# Designing a minibinder for an EthD domain-containing protein

The target is an EthD domain-containing protein from Pseudomonadota: MSYAKRIGYLIKRDDLTLEQFHEHWLGTHAELCKKLPGLRRYTTNLIDRDSFPEAGWDGFSELWFDSVEDHDAAFASKEGQELLADTPNFAKSLYGVIVTETRHIWP

The starting binder is: GLSREEQAEFFREQFRRFPKALEDYDDGRREESEKVFREIAKELGLNVDDETDIKTVIRKLARYFASNVHLYLEDLRR

A model of the two together, with the target as the first chain:
């Protein structure tokens, strides 16, 4: 089994509007994330809080690497540390996990 | 154990130490940086020992920090 997928769950800082949170995440933070070595695919998923006010997170990222080793190396890199260090600028919580993805219908 | 404030300060210290140790390691100061990586891992309670190879220690630290930033963020505004 081959590739690794990470999901990063985010909660917005209390002192930001949802618009400010989205702007930073989709701008500065996403540009830092695109610099990760070995990153193959990357999406950001903004939760529609108006329709889902009880959601526990404000959004989540999905990152794909060729292996768990490549995932770990990306976060041990200078780029990975700069990415994590940016998180306090827009979020009060980041919870990251590695998942087993099963593609039942793809694309 | 430690108070909420003491736990936050402890984690922020480790969060700052890790990137510096990575820089030292890449610059060739291997003995010093390896000691720091093992200290951070031990202080965080990660499952490593003196026989765990250093690249494995670094990987576990990177994964730990990538997974657990929320502890530090909740206390950063104090």
């Amino acid at each position: 089994m081959s590739y690794a997928k990470r999901i990063g769950y985010l909660i917005k800082r209390d002192d930001l509007t949802l618009e400010q949170f989205h702007e930073h995440w989709l701008g500065t933070h996403a540009e830092l994330c695109k610099k990760l070595p070995g990153l193959r695919r990357y999406t950001t998923n903004l939760i529609d809080r108006d329709s889902f006010p009880e959601a526990g997170w404000d959004g989540f990222s999905e990152l794909w690497f060729d292996s768990v080793e490549d995932h770990d190396a990306a976060f041990a890199s200078k780029e990975g540390q700069e990415l994590l260090a940016d998180t306090p600028n827009f979020a009060k919580s980041l919870y990251g996990v590695i998942v087993t993805e099963t593609r039942h219908i793809w694309p | 154990g430690l108070s909420r404030e003491e736990q936050a300060e402890f984690f922020r210290e480790q969060f700052r130490r890790f990137p510096k140790a990575l820089e030292d390691y890449d610059d060739g100061r291997r003995e010093e940086s390896e000691k720091v990586f093992r200290e951070i891992a031990k202080e965080l309670g990660l499952n490593v020992d003196d026989e765990t190879d250093i690249k494995t220690v670094i990987r576990k630290l990177a994964r730990y920090f990538a997974s657990n930033v929320h502890l530090y963020l909740e206390d950063l505004r104090r």

All structures and binding outcomes here are computational predictions, and none has been measured.

## Helix 3 and the target's Asp72

What do L22I, R63Q and A66I do together, when the binder's Leu22 touches target Ala76 and Gln81, Arg63 pairs with target Asp72, and Ala66 meets target Arg6 and Phe75? Predicted binding is much weaker than for the starting design, our first reference. No reliable pose emerges. Losing the salt bridge may matter, but the three mutations cannot be separated.

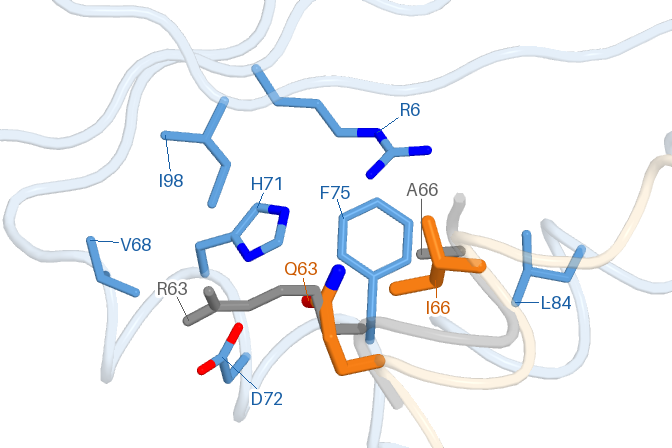
A66I and R63Q near target Arg6, Asp72 and Phe75, with old side chains gray, new ones orange and target residues blue. Throughout, dashed lines are the polar contacts of just the one model drawn; only those that persist from model to model count as bonds in the text.

How about R59T, A66M and R77L, where Arg59 also pairs with target Asp72, Ala66 rests on target Phe75, and Arg77 has no stable partner? This mutant is a far poorer predicted binder. The model cannot place it confidently, perhaps because a charge pair is gone or methionine fits badly.

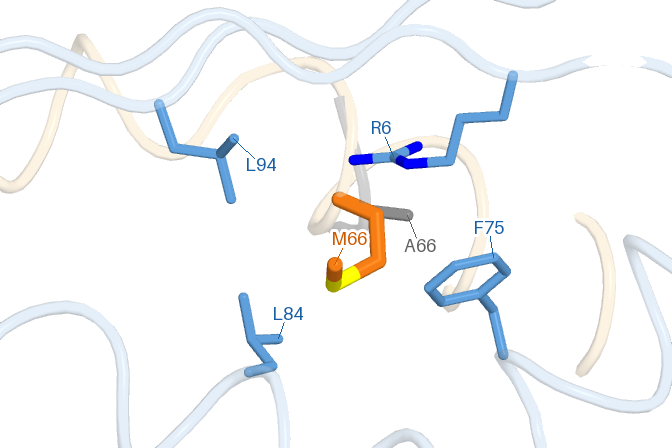
A66M beside target Arg6, Phe75, Leu84 and Leu94.

What does R63A do alone, removing a side chain that meets target Asp72 and Ile98? It is predicted to be strongly deleterious, and the pose becomes uncertain. This isolates Arg63, whose salt bridge to the target's acidic Asp72 probably anchors helix 3.

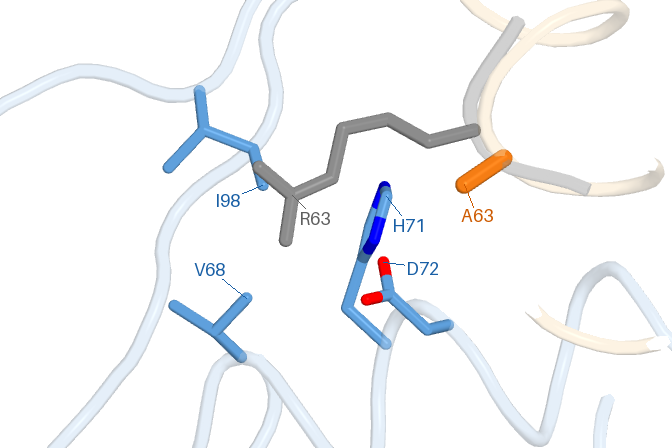
R63A near target Asp72 and Ile98.

## Around the target's Phe75 and Leu84

Binder Val69 lies against target Leu84, Thr87 and Leu94, so what follows from V69F? Predicted binding is stronger, and the mutant becomes the reference. Phe69 keeps the same partners, probably filling this largely nonpolar patch more fully. Binder His70 gains a backbone hydrogen bond with target Leu94, while binder Ser67 loses a hydrogen bond to target Gly96.

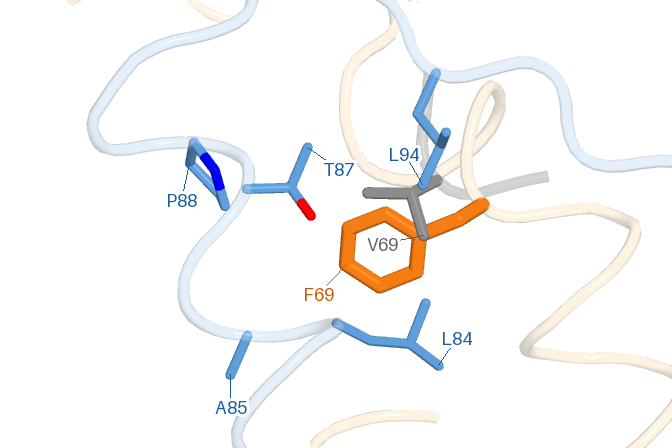
V69F among target Leu84, Thr87 and Leu94.

What happens with A62W, F65W and L76M, given that Ala62 sits on target Phe75 and Ala76, Phe65 grazes target Leu84, and Leu76 meets target Pro88? By the model, binding is far less likely. No dependable pose remains, plausibly because tryptophan cannot fit where alanine sat.

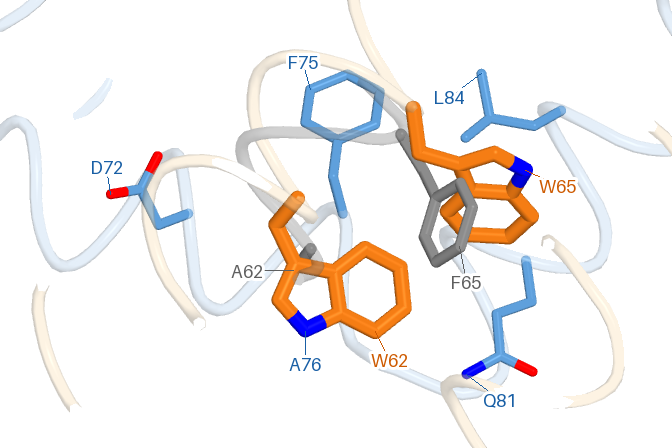
A62W and F65W near target Phe75, Ala76 and Leu84.

How do F15V, A62G and F65M fare, changing two of those sites along with Phe15, which covers target Gln81, Leu84 and Ala85? The mutant is a poorer predicted binder. Val15 makes no lasting contact, and Gly62 and Met65 only brush the target. Reduced nonpolar packing is a likely cause, though no single mutation can be blamed.

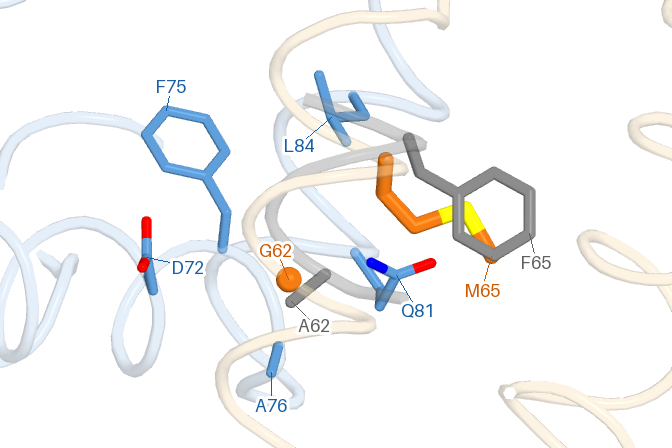
A62G and F65M near target Phe75, Ala76, Gln81 and Leu84.

What of L22V, I58M and A66I, where Leu22 touches target Ala76 and Gln81, Ile58 skims target Ala76, and Ala66 meets target Arg6 and Phe75? Predicted binding is much stronger, and all three enter the reference. Val22 adds target Ser77 and Lys78 to its contacts, Met58 stays marginal, and Ile66 rests on target Phe75 without the hydrogen bond to Arg6. Isoleucine may cover that aromatic ring better than alanine. A66I was also in the first mutant, whose result may instead reflect losing Arg63.

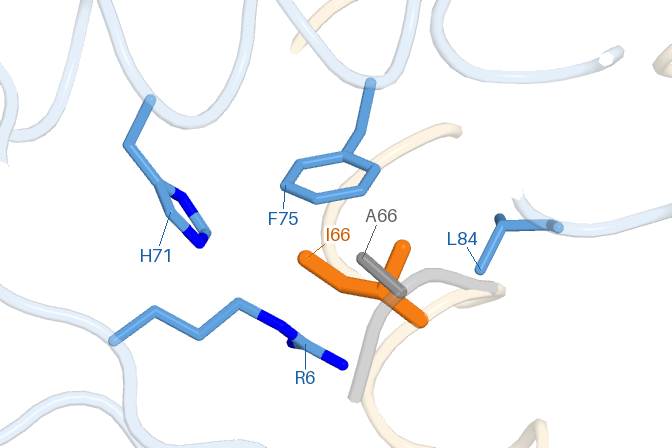
A66I beside target Arg6, His71, Phe75 and Leu84.

## Outside the contact surface

Does R4Y matter, at a helix 1 position with no regular target contact? It is predicted to be neutral and is not kept. Tyr4 finds no partner either, which probably explains the result.

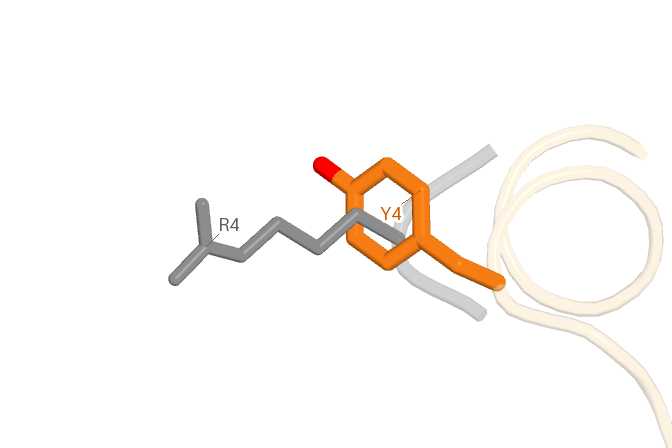
R4Y, with no target residue close enough to draw.

And R29D, at a binder loop position that likewise lacks a target partner? This mutation is predicted to weaken binding greatly. Asp29 makes no stable contact, so the contacts do not explain it. Charge reversal might disturb the binder's fold or its longer-range electrostatics.

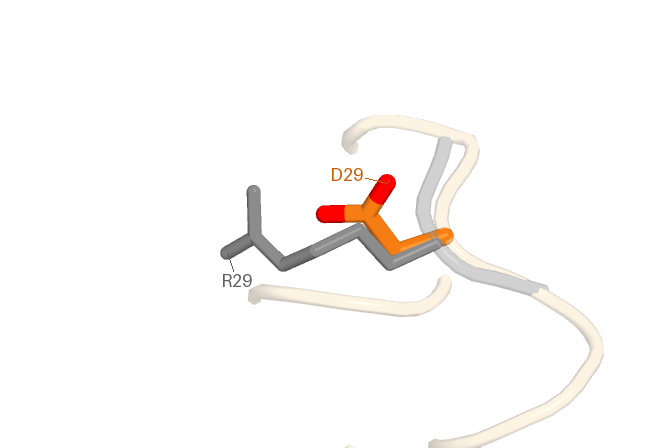
R29D, with no target residue within drawing distance.

## Polar contacts along the interface

What comes of R59K, R63Q and F69Y, when Arg59 touches target Glu69, Asp72 and Ala73, Arg63 pairs with target Asp72, and Phe69 covers target Leu84, Thr87 and Leu94? The mutant is a much poorer predicted binder, with no trustworthy pose. Losing Arg63 could suffice, so the effects of lysine and of tyrosine's hydroxyl remain unknown.

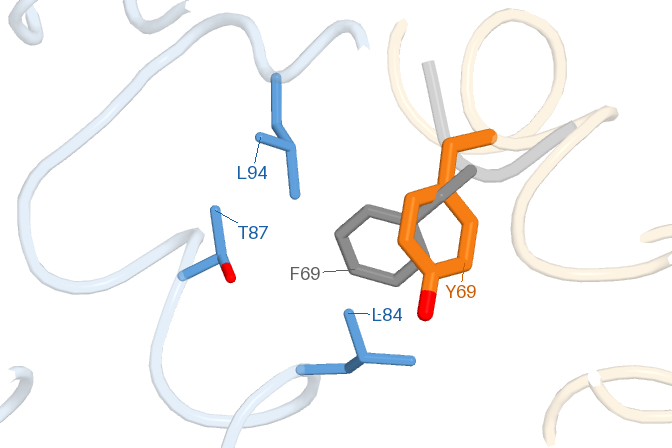
F69Y laid onto the reference pose, beside target Leu84, Thr87 and Leu94.

What if R59K, R63E and R77K replace the same two arginines plus Arg77, now against target Lys92? Predicted binding is far weaker, and the binder cannot be placed reliably. Glu63 would put a negative charge beside target Asp72, probably turning attraction into repulsion.

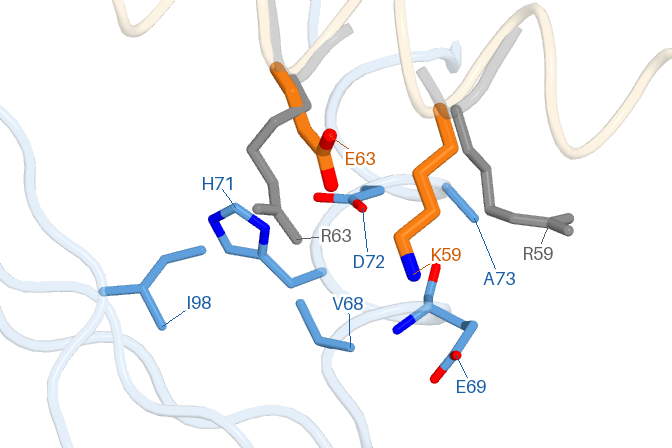
R59K and R63E laid onto the reference pose, near target Glu69, Asp72 and Ile98.

How do P19S, A62G and H70N act, where Pro19 touches target Gln81, Ala62 target Phe75 and Ala76, and His70 target Tyr95? Together they are predicted to be beneficial, giving a new reference. Ser19 hydrogen-bonds to target Gln81 and Asn70 to the backbone of target Leu94, while Gly62 makes only glancing contact. The new bonds may explain the gain. A62G has now appeared in both a poorer and a better mutant, so its own effect is unclear.

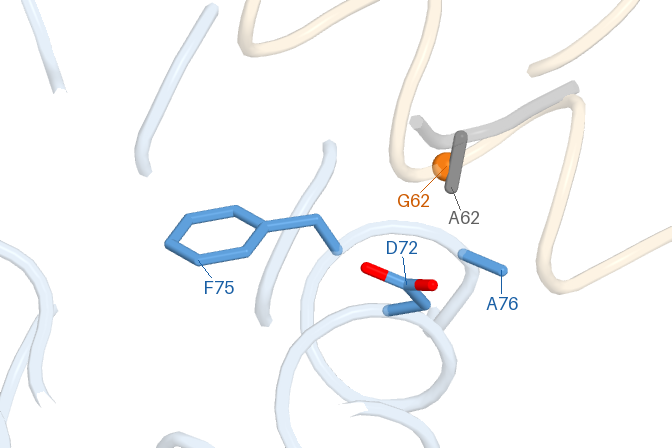
A62G beside target Asp72, Phe75 and Ala76.

## Binder position 66 and its surroundings

What do F18Y, I66L and L76V change, when Phe18 meets target Ala76 and Gln81, Ile66 target Arg6, Phe75 and Leu84, and Leu76 target Arg13, Pro88 and Lys92? They are predicted to weaken binding sharply. Val76 keeps its partners, but Tyr18 loses target Ala76 and Leu66 loses target Leu84. Leucine and isoleucine are equal in size, so branching may matter here.

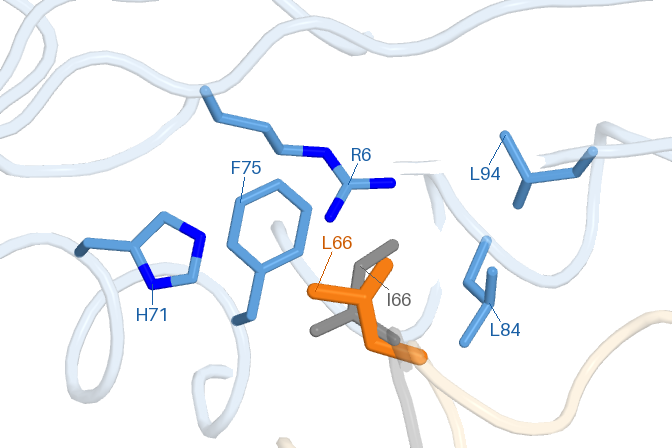
I66L among target Arg6, Phe75 and Leu84.

What results from V22L, M58I and I66Y, which replace Ile66 along with Val22, on target Ser77 and Lys78, and Met58, near target Ala76? This mutant is far less likely to bind, by the model. Leu22 and Ile58 restore the starting residues, while Tyr66 trades target Leu84 for His71. Binder Arg59 and Arg63 both lose packing, suggesting that the large ring displaces them.

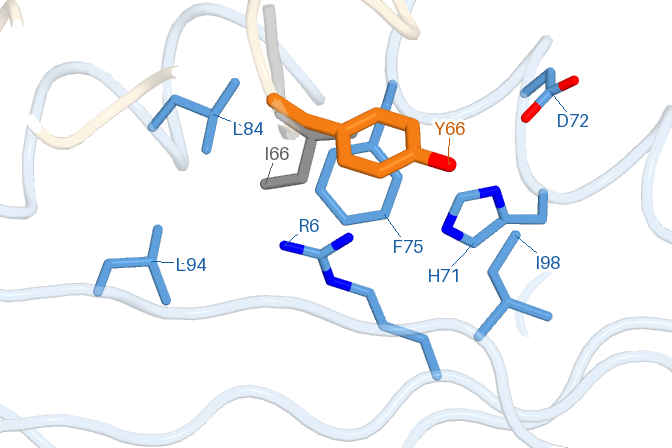
I66Y near target Arg6, His71, Asp72 and Phe75.

How does I66M fare alongside S19G and D26R, where Ser19 bonds to target Gln81 and Asp26 grazes target Lys78? The combination is predicted to be highly deleterious. The pose shifts: Met66 moves to target Val97 and Ile98, Arg26 pairs with target Asp70, and Gly19 lacks the hydrogen bond. The new salt bridge apparently cannot make up for the contacts lost.

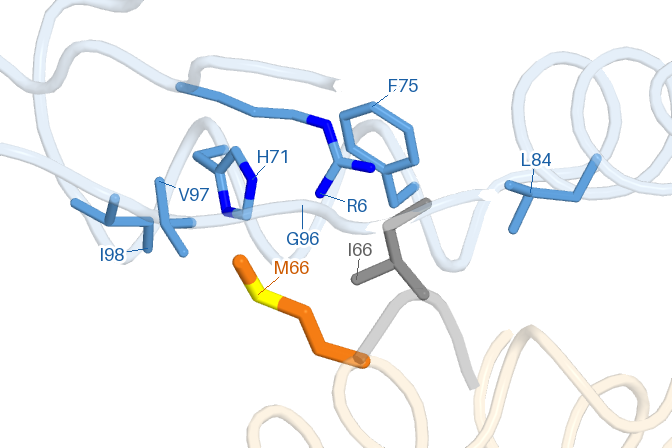
I66M with target Arg6, Phe75, Val97 and Ile98.

What about G62W, I66L and R77Y, with Gly62 and Ile66 both near target Phe75 and Arg77 on target Lys92? Predicted binding is much weaker, and no convincing pose is found. Both mutants containing Trp62 behave this way, which suggests crowding, although Leu66 or Tyr77 may contribute.

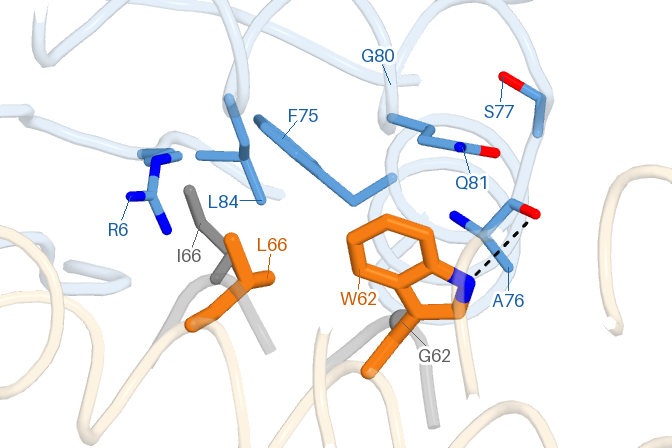
G62W and I66L near target Phe75, Ala76, Gln81 and Leu84.

## Beside the target's Pro88

Binder Tyr72 leans on target Pro88, so what does Y72V do? It gives a poorer predicted binder and is not kept. Val72 has no consistent target contact, probably because it is too short to replace an aromatic ring lying against proline.

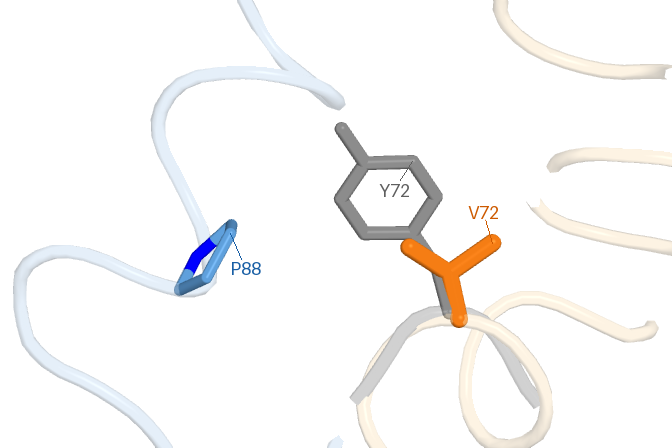
Y72V beside target Pro88.

## The whole interface

The best design carries V69F, L22V, I58M, A66I, P19S, A62G and H70N. It is a far better predicted binder than the start, with a confidently modelled interface.

Its sequence is: GLSREEQAEFFREQFRRFSKAVEDYDDGRREESEKVFREIAKELGLNVDDETDIKTVMRKLGRYFISNFNLYLEDLRR

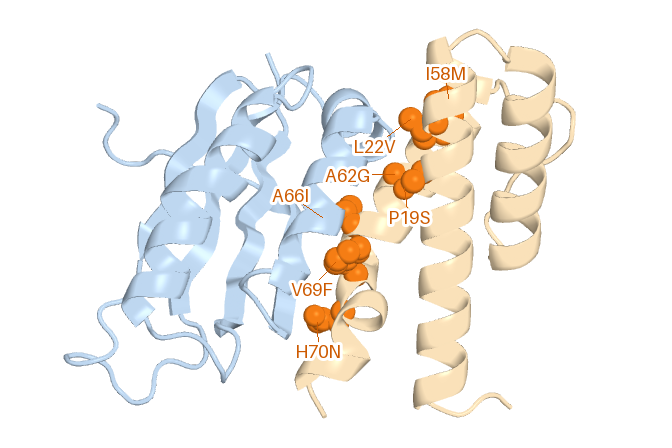
The final complex, with the target pale blue, the binder pale orange and side chains that differ from the start as orange spheres.

The predictions favor a binder whose helix 3 combines a charged anchor with close nonpolar packing. Single mutations support Arg63 against target Asp72, Phe69 over target Leu84, Thr87 and Leu94, and Tyr72 on target Pro88. Combined mutations suggest, less firmly, keeping Arg59, a small residue at 62, Ile66 on target Phe75, and Asn70 bonded to the backbone of target Leu94. On helix 1, they point to Phe15, Phe18 and Ser19 around target Gln81, with Val22 beside target Ser77 and Lys78.

The predictions disfavor replacing the binder's Arg63, shortening Tyr72 to valine, or reversing the charge of Arg29, even though it lies outside the contact surface. Tryptophan at 62 and leucine, methionine or tyrosine at 66 also look worth avoiding, though each appears only alongside other mutations.